# Mutating an antibody Fv against a FeoA-like protein

The target is the ferrous iron transporter FeoA-like domain-containing protein from Sutterellaceae.

Target sequence: MSETFTLDKAAIGNELEVVGVHAEGAPEDWEIWLEEIGFTAGEPCVVLQKAALGGDPIAVRIGVSTFALRLVEARCIEVRRRD

Starting Fv, numbered sequentially along each chain, with its residues labelled VH or VL: VH: EVQLQESGPSLVKPSQTLSLTCSVTGDSVSSGAWSWIRKFPGNKLEYMGYIRKNGRTSYHPSLKSRISITRDTSKNQYYLQLNSVTTEDTATYYCARGTLGYWGQGTSVTVSS VL: DIVLTQSPATLSVTPGDSVSLSCRASQSVSFPLHWYQQKSHESPRLLIKYASQSASGIPSRFSGSGSGTDFTLSINSVETEDFGMYFCQQFYESPWTFGGGTKLEIK

Predicted complex (target, then binder):
């Protein structure tokens, strides 16, 4: 079983797979819109860029779309490396 | 393509329960968040609440004591019940798919003696 | 509760004019904000999703910008079919809320 971690800790360029979205400590609504923009189990994603100061927000590709996520939002997204 | 269709009475008397049905095709009512929204005379929109894929509901605080949203996955339908209606509940009621921009056509409900 | 304030309430224009409609949030909503058009006796039509992305089938004259608290819907060269109500809607956190709307009408 590959090790899981949260998207806020991912390195730029690593090809990832979404495990799930968990808004523990954040509004439950974040699970809804994060899933609706494409963060559902099995979906490929990758961090494309991080902002220069503090690395927040991050640019993330999910499906055909790219979103700028704050680190607190990205922390809700559990991922694993794709082999 | 997701399609939603509201059905139910167009006239309800004060103090009664308003019951509406949303029939869904093109997606499962267990696959995401499914909402009820109403538009008052004067073009004000109110998000009444939703039912999530795990069955949990979230309701507008002003409605929480009177509202129930439920679903029947075998019929692919979800429902609004609004208890103890008054004339202030007169509105067009829409069902809608979460935040994905799919809305039913709306059903006009008048609360009147 | 997050209040969305739309301005102006009414915008009177001639076809061919370009316009901007404002939606301001009482606190940050990041990017989960949609713009809808609603014509008389019709369901709302999604125009712009997530602040800036065009919805499927929407003419390119509609565009959205902004994040956080200040959002703009722009219509380049208004056409006669564009007259109607425009609403913004946030879904960053509950209760999900709509703005009061902007009516776009012919001058």
């Amino acid at each position: 079983m590959s090790e899981t971690f949260t998207l806020d800790k991912a390195a730029i360029g690593n090809e990832l797979e979404v495990v799930g979205v968990h808004a523990e400590g954040a509004p439950e609504d974040w699970e809804i819109w994060l899933e609706e923009i494409g963060f559902t189990a099995g979906e490929p994603c990758v961090v494309l860029q991080k902002a220069a100061l503090g690395g927040d927000p991050i640019a993330v590709r999910i499906g055909v779309s790219t979103f700028a996520l704050r680190l607190v939002e990205a922390r809700c997204i559990e991922v694993r490396r794709r082999d | 393509e997701v399609q939603l269709q509201e059905s139910g009475p167009s006239l309800v008397k004060p103090s009664q329960t308003l019951s509406l049905t949303c029939s869904v095709t093109g997606d499962s009512v267990s696959s995401g968040a499914w909402s009820w929204i109403r538009k008052f005379p004067g073009n004000k929109l109110e998000y009444m609440g939703y039912i999530r894929k795990n069955g949990r509901t979230s309701y507008h605080p002003s409605l929480k004591s009177r509202i129930s949203i439920t679903r029947d996955t075998s019929k692919n339908q979800y429902y609004l019940q609004l208890n103890s209606v008054t004339t202030e509940d007169t509105a067009t009621y829409y069902c809608a798919r979460g935040t994905l921009g799919y809305w039913g056509q709306g059903t006009s409900v008048t609360v009147s003696s | 509760d997050i209040v969305l304030t739309q301005s102006p309430a009414t915008l009177s224009v001639t076809p061919g004019d370009s316009v901007s409609l404002s939606c301001r949030a009482s606190q940050s909503v990041s990017f989960p904000l949609h713009w809808y058009q609603q014509k008389s006796h019709e369901s709302p039509r999604l125009l712009i999703k997530y602040a800036s992305q065009s919805a499927s089938g929407i003419p390119s004259r509609f565009s959205g910008s902004g994040s956080g608290t200040d959002f703009t819907l722009s219509i380049n060269s208004v056409e006669t079919e564009d007259f109607g109500m425009y609403f913004c809607q946030q879904f960053y956190e509950s209760p999900w809320t709509f703005g009061g709307g902007t009516k776009l009408e012919i001058k």

Every structure and binding effect here, however plausible, is computed rather than measured.

## Trial 1

Does VL P32A + VL F91I make the Fv bind better?

Result: No, predicted binding falls, and the starting design remains the baseline. Both smaller side chains still lie against target W33, but may cover its broad ring less well. Elsewhere, VH R97 loses its salt bridge to target E36, and VL S30 its hydrogen bond to target E73.

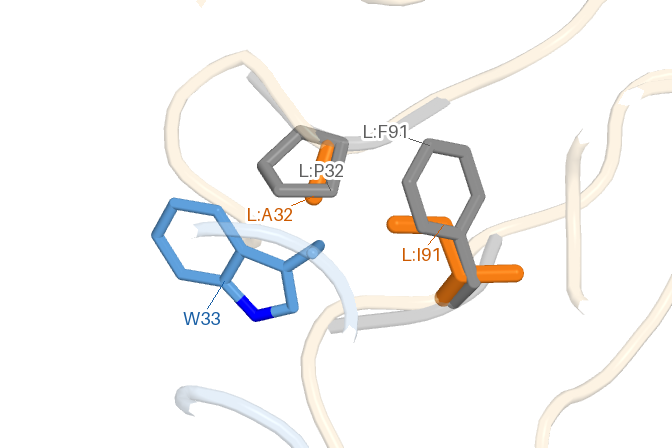
VL F91I and VL P32A beside target W33, with old side chains gray, new ones orange and the target blue. Here and below, any dashes link polar atoms that lie close in one sampled model; only those that persist from model to model count as bonds in the text.

## Trial 2

What happens to binding with VL S30N + VL F91P + VL E93Q?

Result: It is predicted to rise, making this the baseline. VL N30 keeps the hydrogen bond to target E73, and its longer amide side chain also reaches the backbone of target A68. VL P91 only grazes target W33, while VL Y50 gains contact with that ring and bonds to target E36. VL Q93 still rests on target P27. The backbone bond plausibly helps, though no mutation is tested alone.

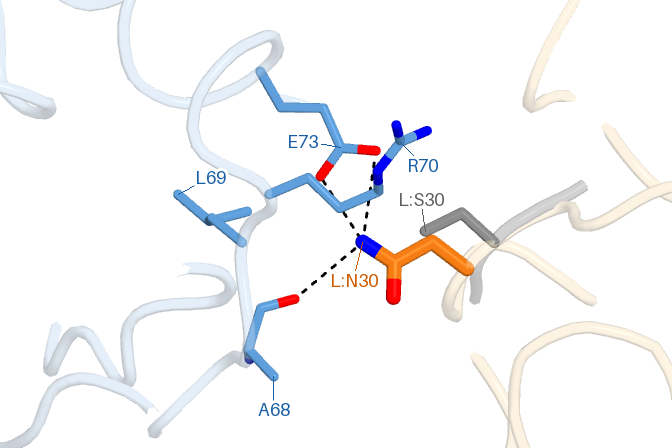
VL S30N with target A68, L69, R70 and E73.

## Trial 3

Is the VH Y50R + VH G98R + VL Y92F version a better binder than the baseline?

Result: No, it is modelled as poorer. The arginines form salt bridges with target D29 and E36. However, VL F92 lacks the hydroxyl that bonds to target E73, and hydrogen bonds involving backbone atoms are lost at target W30, E36 and A68. Complementary charge apparently cannot make up the difference.

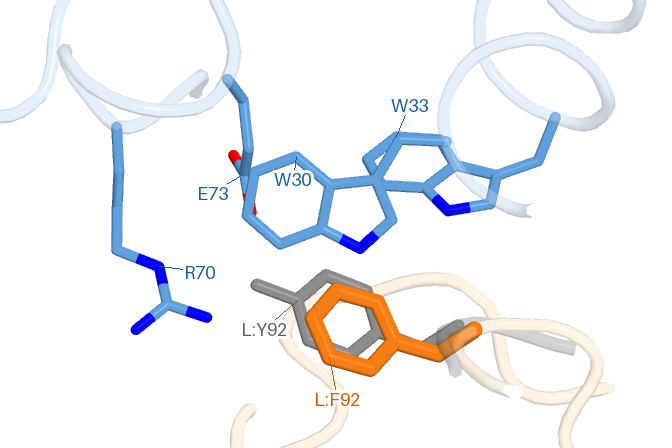
VL Y92F with target W30, W33, R70 and E73.

## Trial 4

Does VH Y50L + VL Y50Q + VL S94E improve binding?

Result: No, predicted binding is far weaker. VL E94 replaces a hydroxyl bonded to target D29 with a carboxylate that probably repels it. VH L50 also gives up a bond to that aspartate. VL Q50 still touches target I37 but loses W33 and E36.

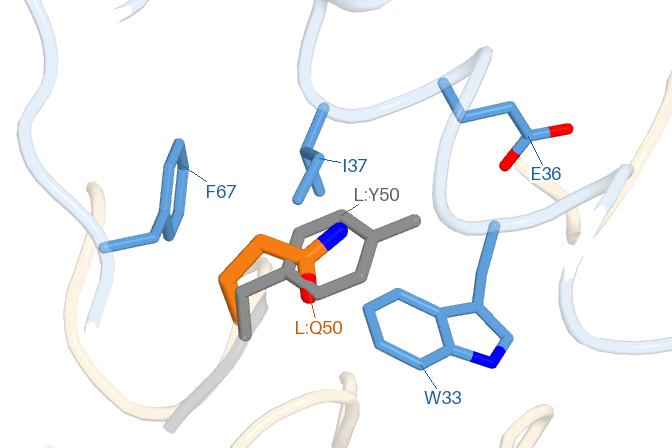
VL Y50Q with target W33, E36, I37 and F67.

## Trial 5

How does binding respond to VL F31M + VL S94R?

Result: It is expected to drop sharply. The VL F31 ring spans a hydrophobic patch of target W33, I37, F67 and L69, whereas flexible methionine reaches only W33 and F67. VL R94 trades serine's side-chain hydrogen bond for salt bridges to target E28 and D29, which seemingly cannot offset the lost packing.

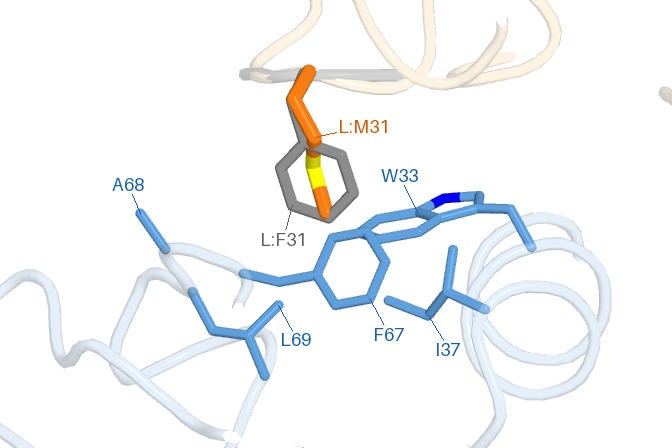
VL F31M with target W33, I37, F67 and L69.

## Trial 6

Would VH G98Y + VL Y92G outperform the baseline?

Result: No, it is predicted to bind far more poorly. The complex cannot be placed reliably, so its contacts are unknown. Glycine removes the ring that lies against target W30 and W33, and tyrosine adds bulk near target E36; either could be responsible.

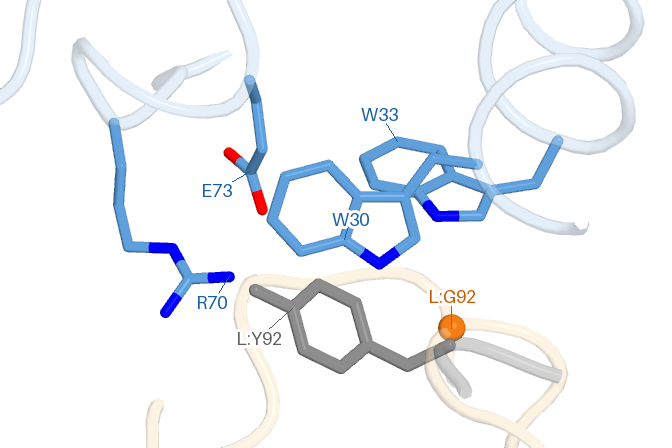
VL Y92G with target W30, W33, R70 and E73.

## Trial 7

Does VH Y50G + VH T99N + VL Y92S strengthen binding?

Result: No, computed binding is much worse, and no dependable structure emerges to explain it. In the baseline, these positions engage target D29, W30, I32, W33 and E36, so the mutations may loosen the hold along that whole helix.

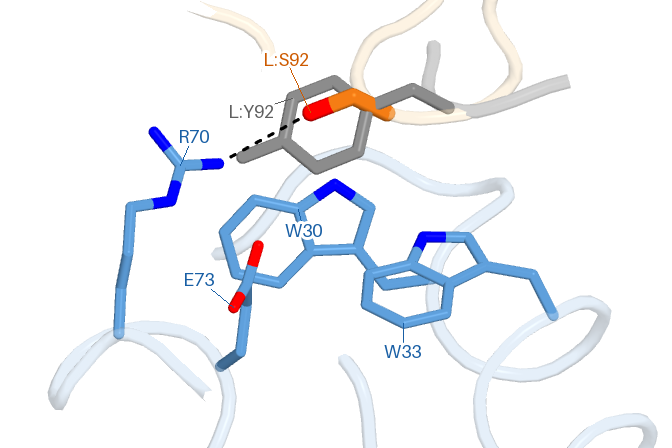
VL Y92S with target W30, W33, R70 and E73.

## Trial 8

What becomes of binding with VL N30V + VL F31L?

Result: It is predicted to fall steeply. VL V30 touches target R70, but its nonpolar side chain cannot hydrogen-bond to target A68 or E73. VL L31, like methionine earlier, loses target I37 and L69, suggesting that this patch needs a ring's breadth as well as hydrophobicity.

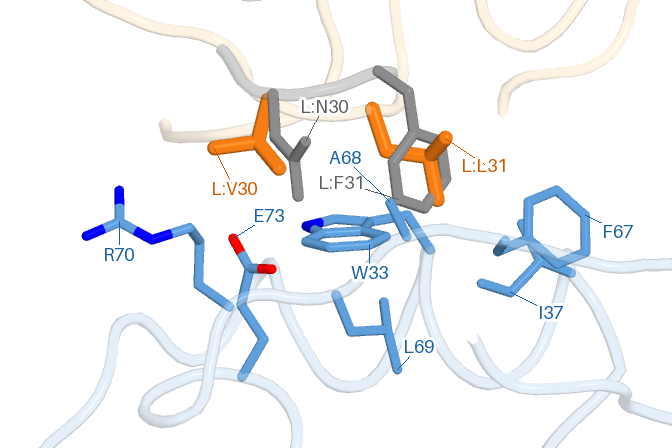
VL F31L and VL N30V with target W33, I37, F67, A68, L69, R70 and E73.

## Trial 9

Is VH A33V + VH S58N a better binder than the baseline?

Result: Yes, it is predicted to be better, and it becomes the baseline. VH V33 meets target I32 as alanine does, perhaps more snugly with its extra methyl groups. VH N58 brushes target E28, where serine has no lasting contact. That glutamate also exchanges a salt bridge with VH R52 for a hydrogen bond with VH Y50. Neither mutation can take the credit alone.

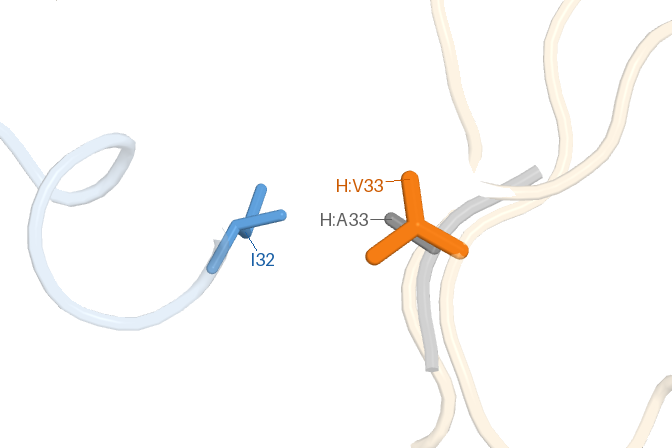
VH A33V with target I32.

## Trial 10

Does VH Y50S + VH T99S + VL Y50D tighten binding?

Result: No, modelled binding is far weaker. VH S50 lets go of target E28, D29 and I32, and VH S99 loses its backbone bond to target E36. VL D50 also loses a bond to that glutamate and scarcely reaches target I37. A carboxylate probably suits this acidic and hydrophobic surface poorly.

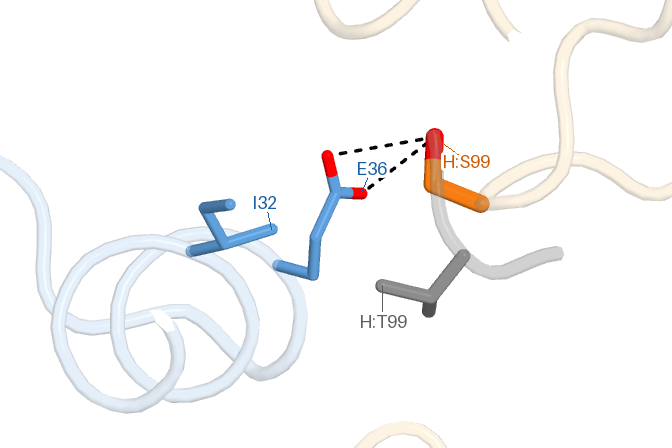
VH T99S with target I32 and E36.

## Trial 11

Where does binding go with VH Y50I + VH R52L?

Result: Down, in the prediction. VH I50 loses the hydrogen bonds to target E28 and D29. VH L52 sits against target E28 and I32 but forfeits the salt bridge to target E31. Removing positive charge from such an acidic stretch may be costly.

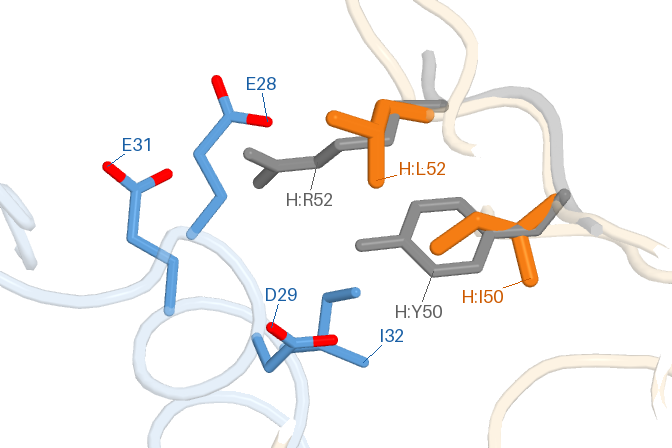
VH R52L and VH Y50I with target E28, D29, E31 and I32.

## Trial 12

Is the VH G98L + VL Y92S version better than the baseline?

Result: No, it is expected to bind less well. VH L98 finds no lasting partner, and VL S92 only skims target W30 and W33 while losing the bond to target E73. VH R52 gains salt bridges to target E28 and E35, apparently too little compensation.

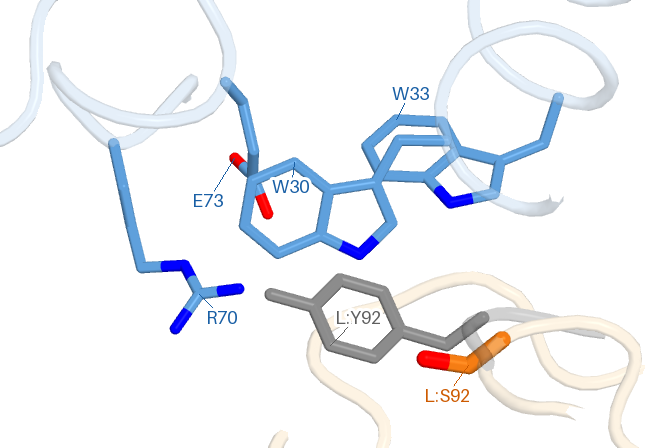
VL Y92S beside target W30, W33, R70 and E73.

## Trial 13

Does VH R52L + VL S94V help the Fv bind?

Result: No, predicted binding is far worse. VH L52 again loses the salt bridge to target E31. VL V94 presses against target D29 without serine's hydrogen bonds, and VL W96 loses its bond there too. Covering a carboxylate while removing its polar partners is likely unfavorable.

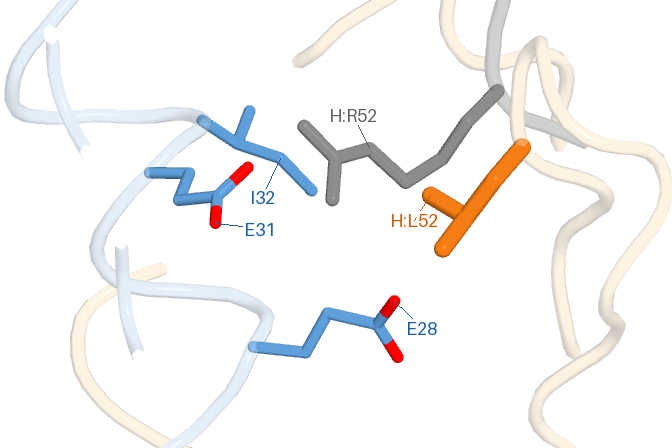
VH R52L with target E28, E31 and I32.

## Trial 14

What happens to binding with VH Y50M + VH R56N + VL P91L?

Result: It is computed to decline. VH M50 keeps target I32 but loses the bonds to target E28 and D29, and VH N56 gives up a glancing contact with target E28. VL L91 is as marginal at the interface as proline. VH T99 also loses its backbone bond to target E36, leaving no single clear cause.

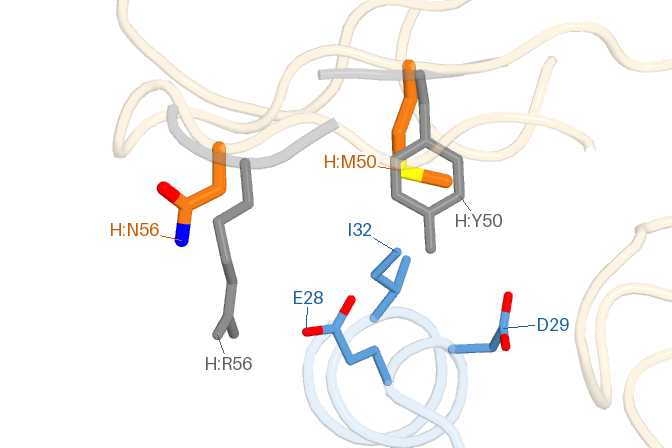
VH Y50M and VH R56N with target E28, D29 and I32.

## Trial 15

Would VH R52H + VL P32F + VL Q53Y beat the baseline?

Result: No, it is modelled as a far poorer binder. VL Y53 adds a bond to the backbone of target T66, but VH H52 loses the salt bridge to target E31. VL F32 keeps contact with target W33 while VL F31 loses it, suggesting that the new ring crowds its neighbor.

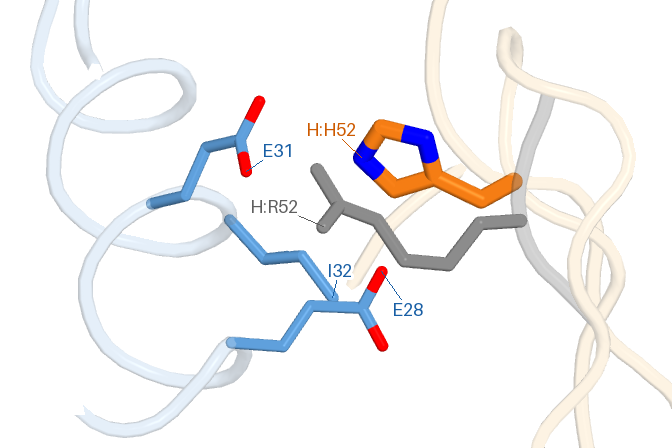
VH R52H with target E28, E31 and I32.

## Trial 16

Does VH Y50S + VH G101L make the Fv bind better?

Result: Yes, predicted binding rises, and both mutations are kept. VH L101 lies against target E36, where glycine has no lasting contact. VH S50 leaves target E28, D29 and I32, but VH R52 regains its salt bridge to target E28 and VH T99 now meets target W33. VH Y50 is thus dispensable here, though whether serine helps or is merely tolerated remains open.

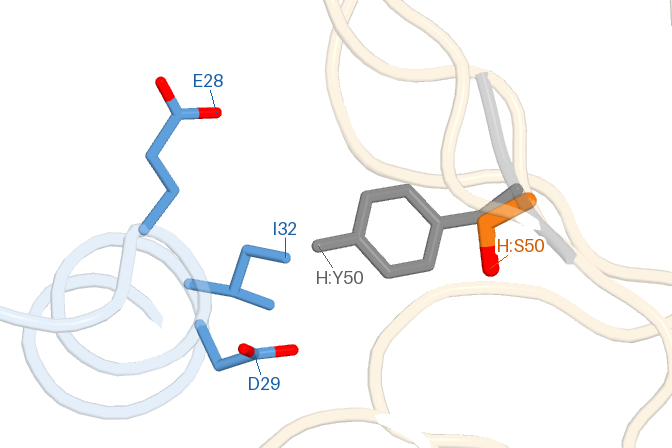
VH Y50S with target E28, D29 and I32.

## What this target wants

The best design combines VH A33V + VH Y50S + VH S58N + VH G101L with VL S30N + VL F91P + VL E93Q. It is predicted to bind far better than the start, with a confidently modelled interface.

Final sequence: VH: EVQLQESGPSLVKPSQTLSLTCSVTGDSVSSGVWSWIRKFPGNKLEYMGSIRKNGRTNYHPSLKSRISITRDTSKNQYYLQLNSVTTEDTATYYCARGTLLYWGQGTSVTVSS VL: DIVLTQSPATLSVTPGDSVSLSCRASQSVNFPLHWYQQKSHESPRLLIKYASQSASGIPSRFSGSGSGTDFTLSINSVETEDFGMYFCQQPYQSPWTFGGGTKLEIK

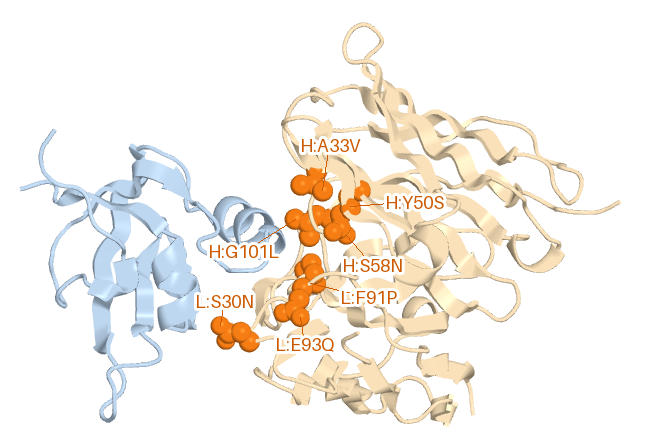
The final complex, with the target pale blue, the binder pale orange and side chains that differ from the start as orange spheres.

The predictions favor aromatic rings around target W33: VL F31 across the I37, F67 and L69 patch, VL Y92 beside target W30, and VL Y50 beside target E36 and I37. Compact VL P32 appears to leave them room. Aliphatic VH V33 and VH L101 suit target I32 and E36, though neither is tested alone.

They also favor neutral hydrogen-bond partners: VL S94 and VL W96 for target D29, VH T99 for target E36, and VL N30 for target A68 and E73. Positive VH R52, VH K53 and VH R56 complement target E28 and E35.

With the caution that every trial combines mutations, the predictions argue against removing the rings at VL 31, 50 and 92, replacing VL S94 or VH R52, enlarging VH G98, and adding salt bridges at the expense of existing packing and hydrogen bonds.